Researcher: The target is a bacterial peptidase S24/S26A/S26B/S26C domain-containing protein, with this sequence: MDERQWAIVAVDALARGEVVQVRPRGHSMRGRIEDGSRVTLAPCLPDDLAVGDVVLARVRGWLLVLHQIVDIQAGRFQIGTTSGRIDGWVSAADIVGRVIAVEESDESFHEI

The starting design is a 76-residue minibinder: NEESEKNMTPEQRREFRRLLRELKRLMAIGRRLDKSDSKGAKAAYKATTARAREVSTRMIELNPDFDPEEEFLANQ

How does it sit on the target?

Modeller: All the structures and binding effects here are computed predictions, not measurements. Binder helices 2, 3 and 4 surround the target's Trp62 with Leu23, Met27, Ala52, Arg53, Ser56 and Phe72. The binder's Ile60, Pro64 and Asp67 meet the target's N-terminal region, while its Glu69 hydrogen-bonds to target His67 and forms a salt bridge with target Arg85.

Researcher: What does R31Q do in helix 2?

Modeller: The mutant probably ranks lower, so the edit is dropped. Neither arginine nor glutamine keeps a steady hold on the target here, and the contacts offer no explanation.

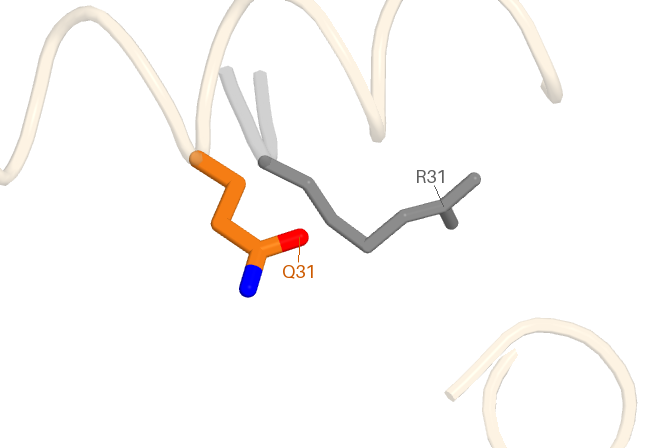
R31Q is shown with the old side chain gray and the new one orange; target residues, blue in close-ups, are too distant to appear. Only one of the repeated predictions is pictured each time, with dashes for its possible hydrogen bonds; only those that persist from model to model count as bonds in the text.

Researcher: And S4N in helix 1 with E69D in helix 4?

Modeller: Predicted affinity is far lower. Binder position 4 has no lasting target contact either way. Asp69 loses the glutamate's contacts with target Leu63, His67 and Arg85, and the binder sits differently. Aspartate keeps the charge but may lack the reach, though the edits are not separated.

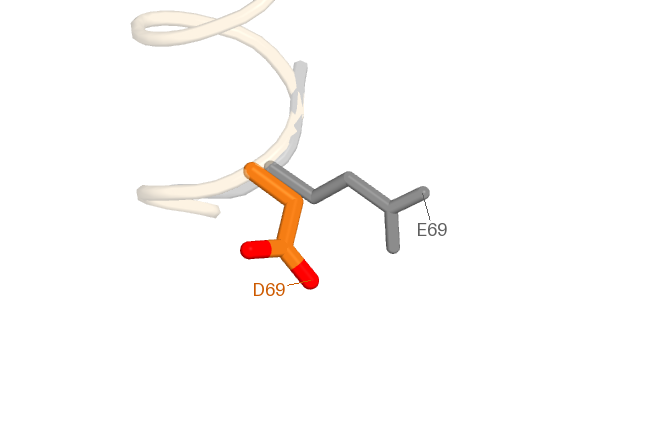
E69D is shown with the old binder laid onto the new pose and no target residue near enough to draw.

Researcher: What about P68Y and L73Q, both in helix 4?

Modeller: That mutant ranks far lower. Beforehand, binder Pro68 grazes target Trp62 and Leu63, and Leu73 rests against target Arg85. Afterwards the binder cannot be placed reliably, so there are no new contacts to interpret.

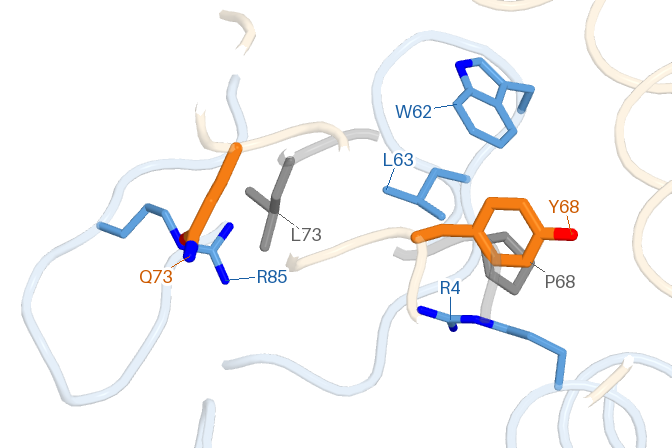
P68Y and L73Q are shown with target Arg4, Trp62, Leu63 and Arg85.

Researcher: How does R32E, a charge reversal in helix 2, fare?

Modeller: It is predicted to be beneficial, and this mutant becomes the best design so far. Neither residue steadily touches the target. A less positive binder might suit this arginine-rich site, but no contact demonstrates that.

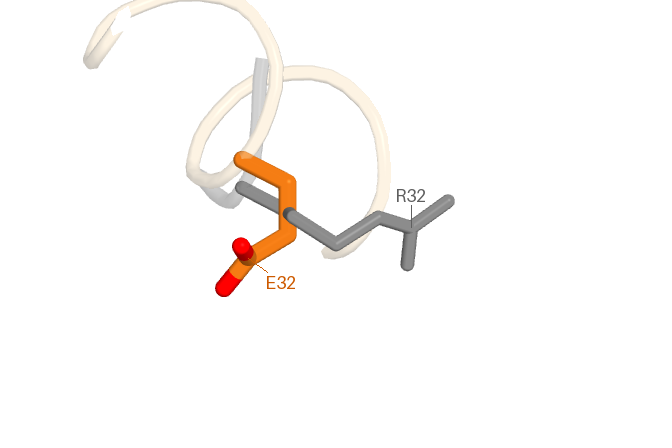
R32E is shown with no target residue close enough to draw.

Researcher: With Glu32 in place, what does R53L do in helix 3?

Modeller: The predicted effect is negative, so Arg53 stays. Although near the like charge of target Arg58, it packs against target Gly61 and Trp62 and hydrogen-bonds to the Gly61 backbone. Leucine's side chain cannot make that bond and only brushes Trp62, which may explain the drop. Binder Asp67 also loses its salt bridge with target Arg4.

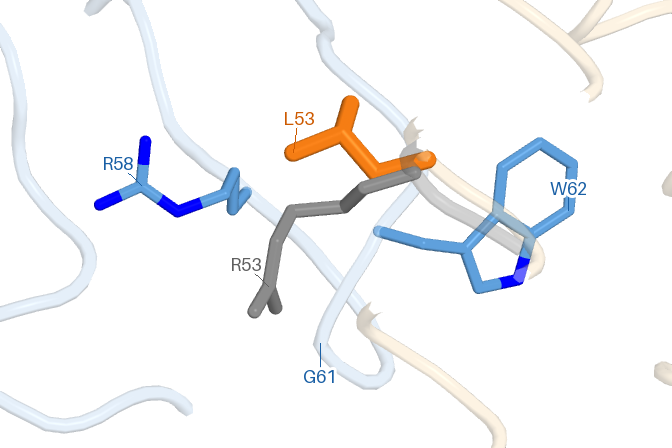
R53L is shown with target Arg58, Gly61 and Trp62.

Researcher: What about M27D in helix 2 with S56Y in helix 3?

Modeller: Predicted affinity is higher, and both edits join the best design so far. Like methionine, Asp27 packs against target Trp62, but it adds a hydrogen bond to it and a salt bridge with target Arg60. Tyr56 lies against Trp62 as serine did. The pose shifts, bringing binder Arg31 against Arg60. The new polar bonds plausibly help, but neither edit can take sole credit.

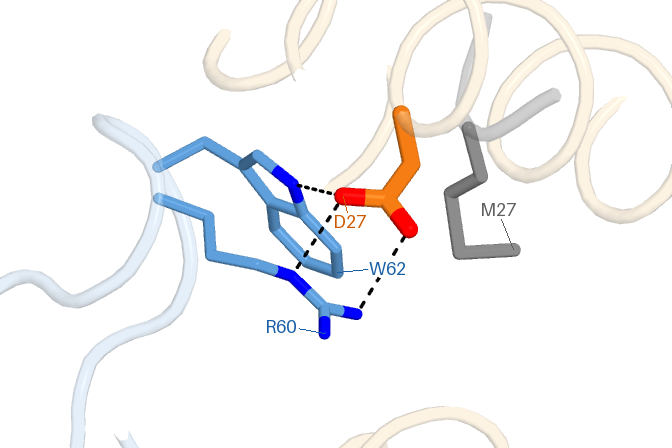
M27D is shown with target Arg60 and Trp62.

Researcher: And R31N with L73A?

Modeller: The mutant ranks lower. Asn31 removes a like charge beside target Arg60, but also most of the packing there. Ala73 touches target Arg85, whereas leucine in this pose lies against target Leu63, which binder Phe72 also loses. Reduced packing may outweigh any relief from repulsion.

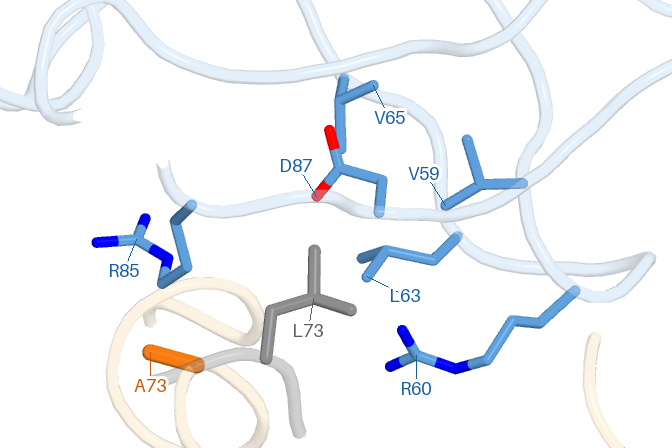
L73A is shown with target residues including Arg60, Leu63 and Arg85.

Researcher: What happens with D27Y in helix 2 and T57I in helix 3?

Modeller: The pair is predicted to be strongly deleterious. Tyr27 leans on target Arg60 but gives up the salt bridge and the contacts with target Trp62. Ile57 loses threonine's faint touch on target Ile8. Losing aspartate's polar bonds seems the likelier cause.

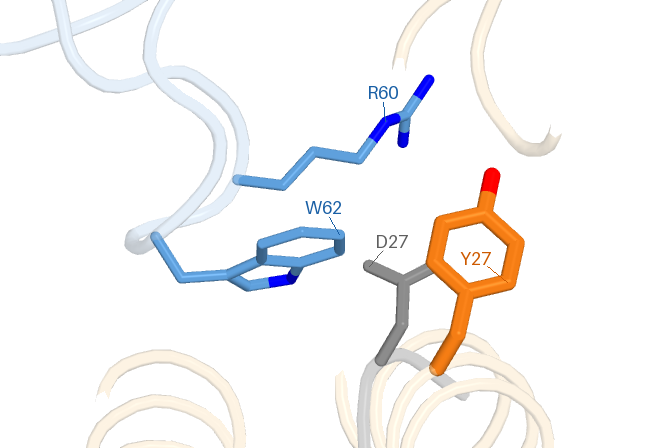
D27Y is shown with target Arg60 and Trp62.

Researcher: How about Y56T with E69K?

Modeller: Together they are predicted to be neutral, and neither is kept. Thr56 retains little of tyrosine's contact with target Trp62. Lys69 loses the hydrogen bond to target His67 and approaches the positive target Arg4, yet still packs against target Val65. This suggests that length may matter more than charge at position 69.

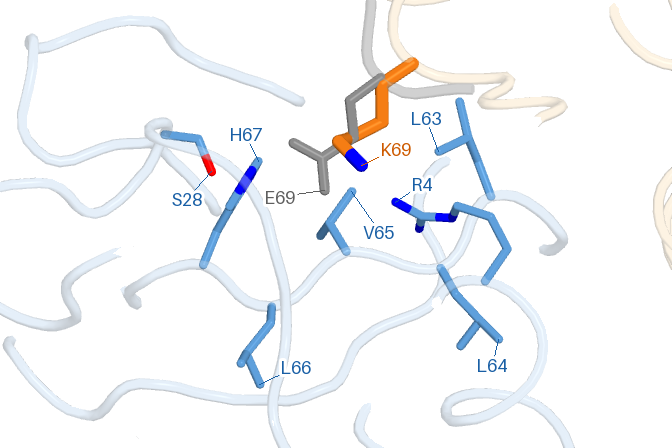
E69K is shown with target residues including Arg4, Val65 and His67.

Researcher: And I60L in helix 3 with E69N?

Modeller: Predicted affinity is lower. Leu60 keeps isoleucine's contact with target Ile8 and trades packing against target Gln5 for a backbone hydrogen bond. Asn69 only skims target Leu63, Val65 and His67, without glutamate's packing or hydrogen bond. Short reach is again a plausible cause, though I60L may contribute.

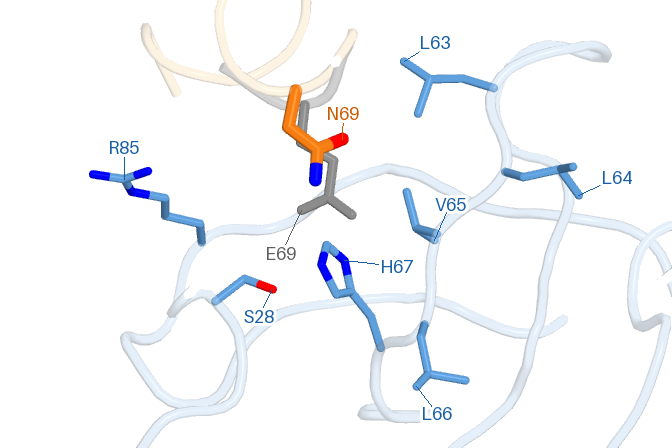
E69N is shown with target residues including Leu63, Val65 and His67.

Researcher: What do P68M and F72V do in helix 4?

Modeller: Their predicted effect is negative. Met68 touches target Trp62 and Leu63 just as proline does. Val72 still meets Trp62, but loses phenylalanine's contact with Leu63 and its backbone hydrogen bond to target Arg60. A small branched side chain probably fills this space less well than the ring.

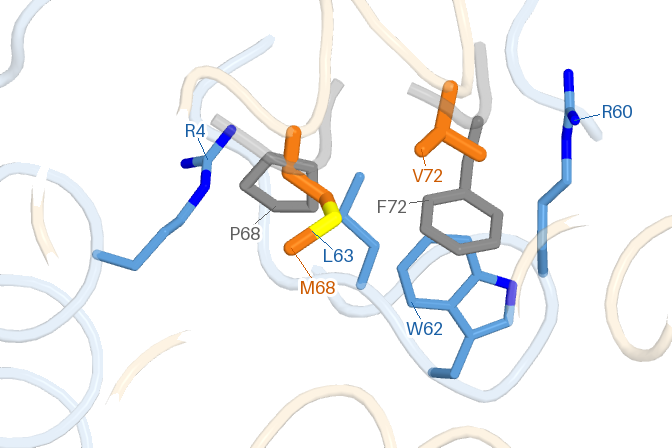
F72V and P68M are shown with target Arg4, Trp62, Arg60 and Leu63.

Researcher: What about L73A with Q76R at the binder's C-terminus?

Modeller: This ranks lower than the best design so far. Ala73 loses target Leu63 and hardly reaches target Arg85, and binder Phe72 comes off Leu63 too. Where Gln76 rests against Arg85, arginine brings a like charge. Both lost hydrophobic contact and repulsion could contribute.

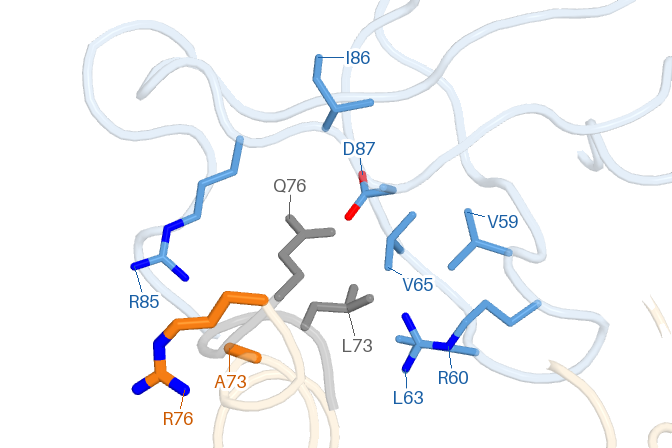
L73A and Q76R are shown with target residues including Leu63 and Arg85.

Researcher: And E69S with F72A?

Modeller: The predicted effect is strongly negative. Ser69 loses glutamate's hold on target Val65 and His67. Ala72 leaves target Trp62 and merely grazes target Arg60 and Leu63, while binder Leu73 also loses Leu63. Shortening both side chains appears to remove much of helix 4's grip.

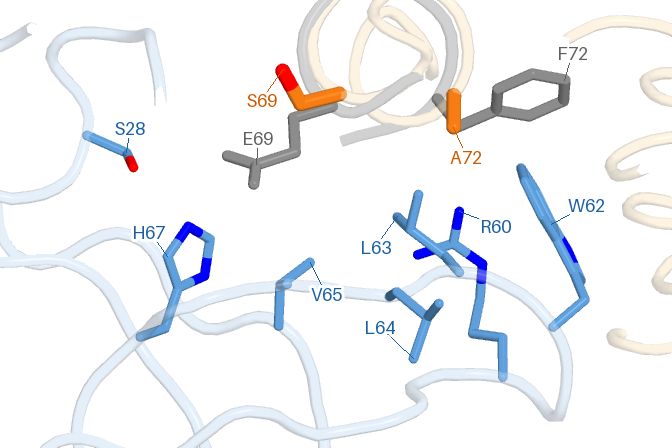
E69S and F72A are shown with target residues including Trp62, Leu63, Val65 and His67.

Researcher: What comes of Y45W in helix 3 with P68Y?

Modeller: The mutant ranks higher and becomes the best design so far. The larger Trp45 settles against target Gly61, which tyrosine scarcely reaches; glycine leaves its backbone accessible to a flat ring. Tyr68 meets target Arg4 instead of proline's partners, Trp62 and Leu63. Binder Tyr56 gains packing against target Leu63 and Leu64 and a hydrogen bond to the Leu64 backbone, although binder Phe72 loses Leu63. The gain could come from either edit or both.

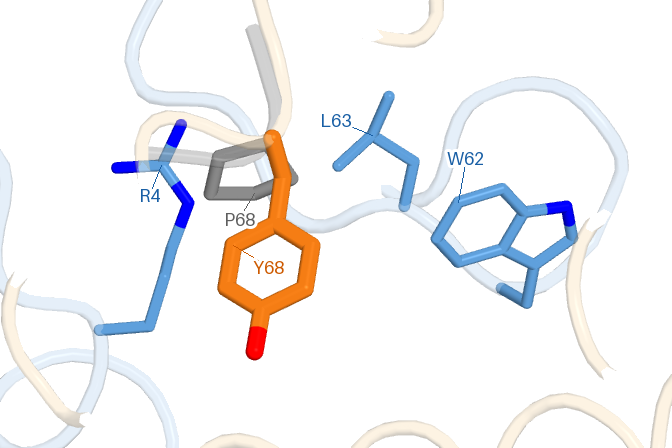
P68Y is shown with target Arg4, Trp62 and Leu63.

Researcher: From there, what about W45Y with L73W?

Modeller: Predicted affinity is much lower. Tyr45 again makes only glancing contact with target Gly61, and bulky Trp73 lies against target Arg85 instead of Leu63. Binder Glu69 also loses a salt bridge with target Arg4. The reversion and the added bulk may each have a cost.

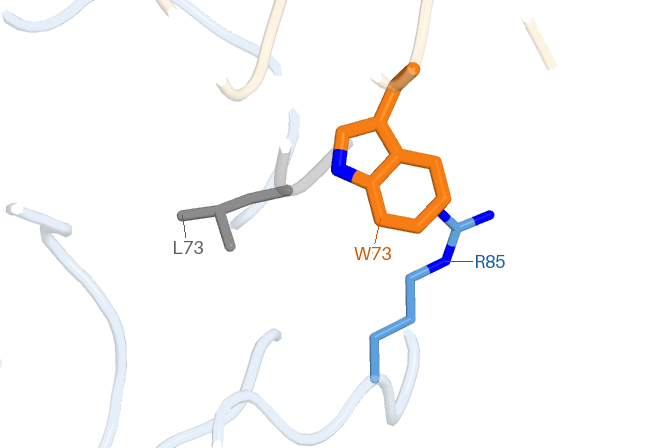
L73W is shown with target Arg85, the old binder laid onto the new pose.

Researcher: And P64S, in the loop before helix 4, with F72Y?

Modeller: They are predicted to be strongly deleterious. Ser64 keeps proline's contact with target Gln5, but Tyr72 loses phenylalanine's contacts with target Arg60 and Trp62. The pose shifts, breaking the hydrogen bonds from binder Asp27 and Tyr56 to target Trp62 and Leu64. The added hydroxyl may fit poorly, or the loop may need proline's stiffness.

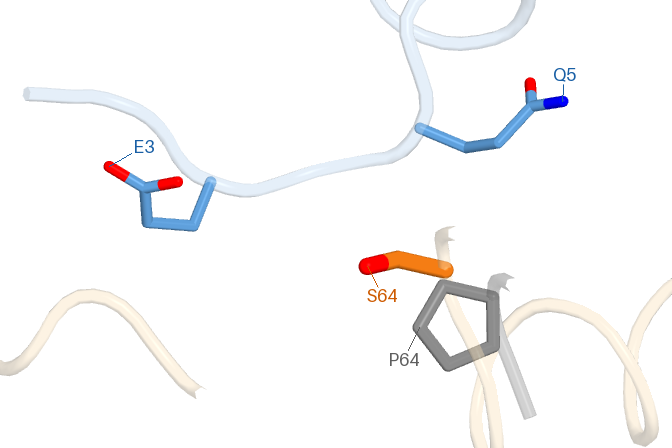
P64S is shown with target Glu3 and Gln5.

Researcher: What does R53N do by itself?

Modeller: Predicted affinity is about the same, and Arg53 stays. Asn53 preserves the packing against target Trp62 and the hydrogen bond to the target's Gly61 backbone, and replaces the like-charge contact with target Arg58 by a hydrogen bond. Compared with leucine earlier, this suggests that the Gly61 and Trp62 contacts matter more than charge.

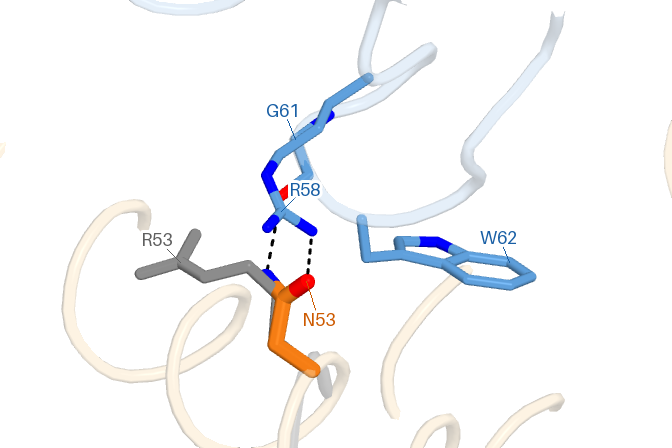
R53N is shown with target Arg58, Gly61 and Trp62.

Researcher: How about R31Q with the loop edit D67S?

Modeller: That mutant ranks far lower. Gln31 still lies against target Arg60 without the like charge, while Ser67 removes a negative charge near target Asp2 and makes no lasting contact. Those local changes do not explain the drop. Losses elsewhere might: binder Tyr56 loses target Leu63 and its bond to Leu64, and binder Glu69 stops packing against target Arg4.

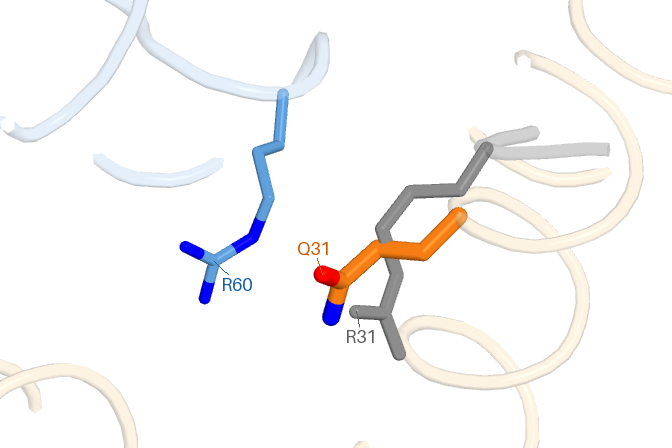
R31Q is shown with target Arg60.

Researcher: Which design is best overall?

Modeller: The one carrying M27D, R32E, Y45W, S56Y and P68Y. It ranks far higher than the start and has a confidently predicted interface. Its sequence is: NEESEKNMTPEQRREFRRLLRELKRLDAIGRELDKSDSKGAKAAWKATTARAREVYTRMIELNPDFDYEEEFLANQ

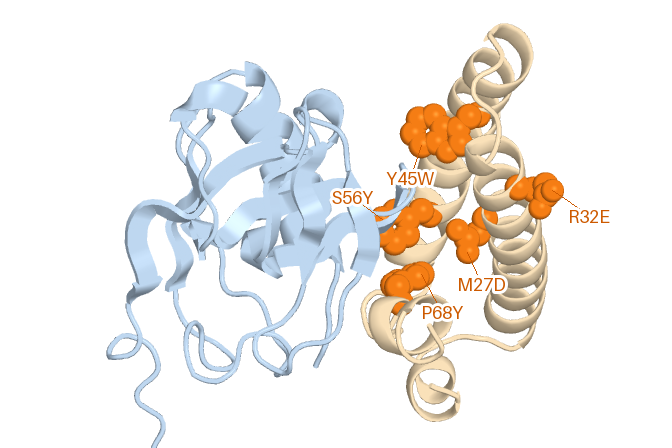
The final complex is shown with the target pale blue, the binder pale orange and the side chains that differ from the start as orange spheres.

Researcher: So what does this target want from a binder?

Modeller: The predictions favor enclosing target Trp62 with binder Leu23, Asp27, Ala52, Arg53, Tyr56 and Phe72. Within that group, they favor aspartate at 27, bonding to target Arg60 and Trp62, and a hydrogen-bond donor at 53 for the target's Gly61 backbone. Aromatic residues extend the interface, with Trp45 on target Gly61, Tyr56 along target Leu63 and Leu64, and Tyr68 on target Arg4. Helix 4 does best with a long side chain at 69 reaching target Val65, phenylalanine at 72, and leucine at 73 against target Leu63. Glutamate is favored over arginine at 32 despite having no steady contact.

The predictions argue against shortening position 69, replacing Phe72 or Leu73, and putting tyrosine at 27 or leucine at 53. Nor do they reward removing binder Arg31 or Asp67 simply because a like charge is nearby. Most of these preferences come from paired edits, so each position's share remains an inference.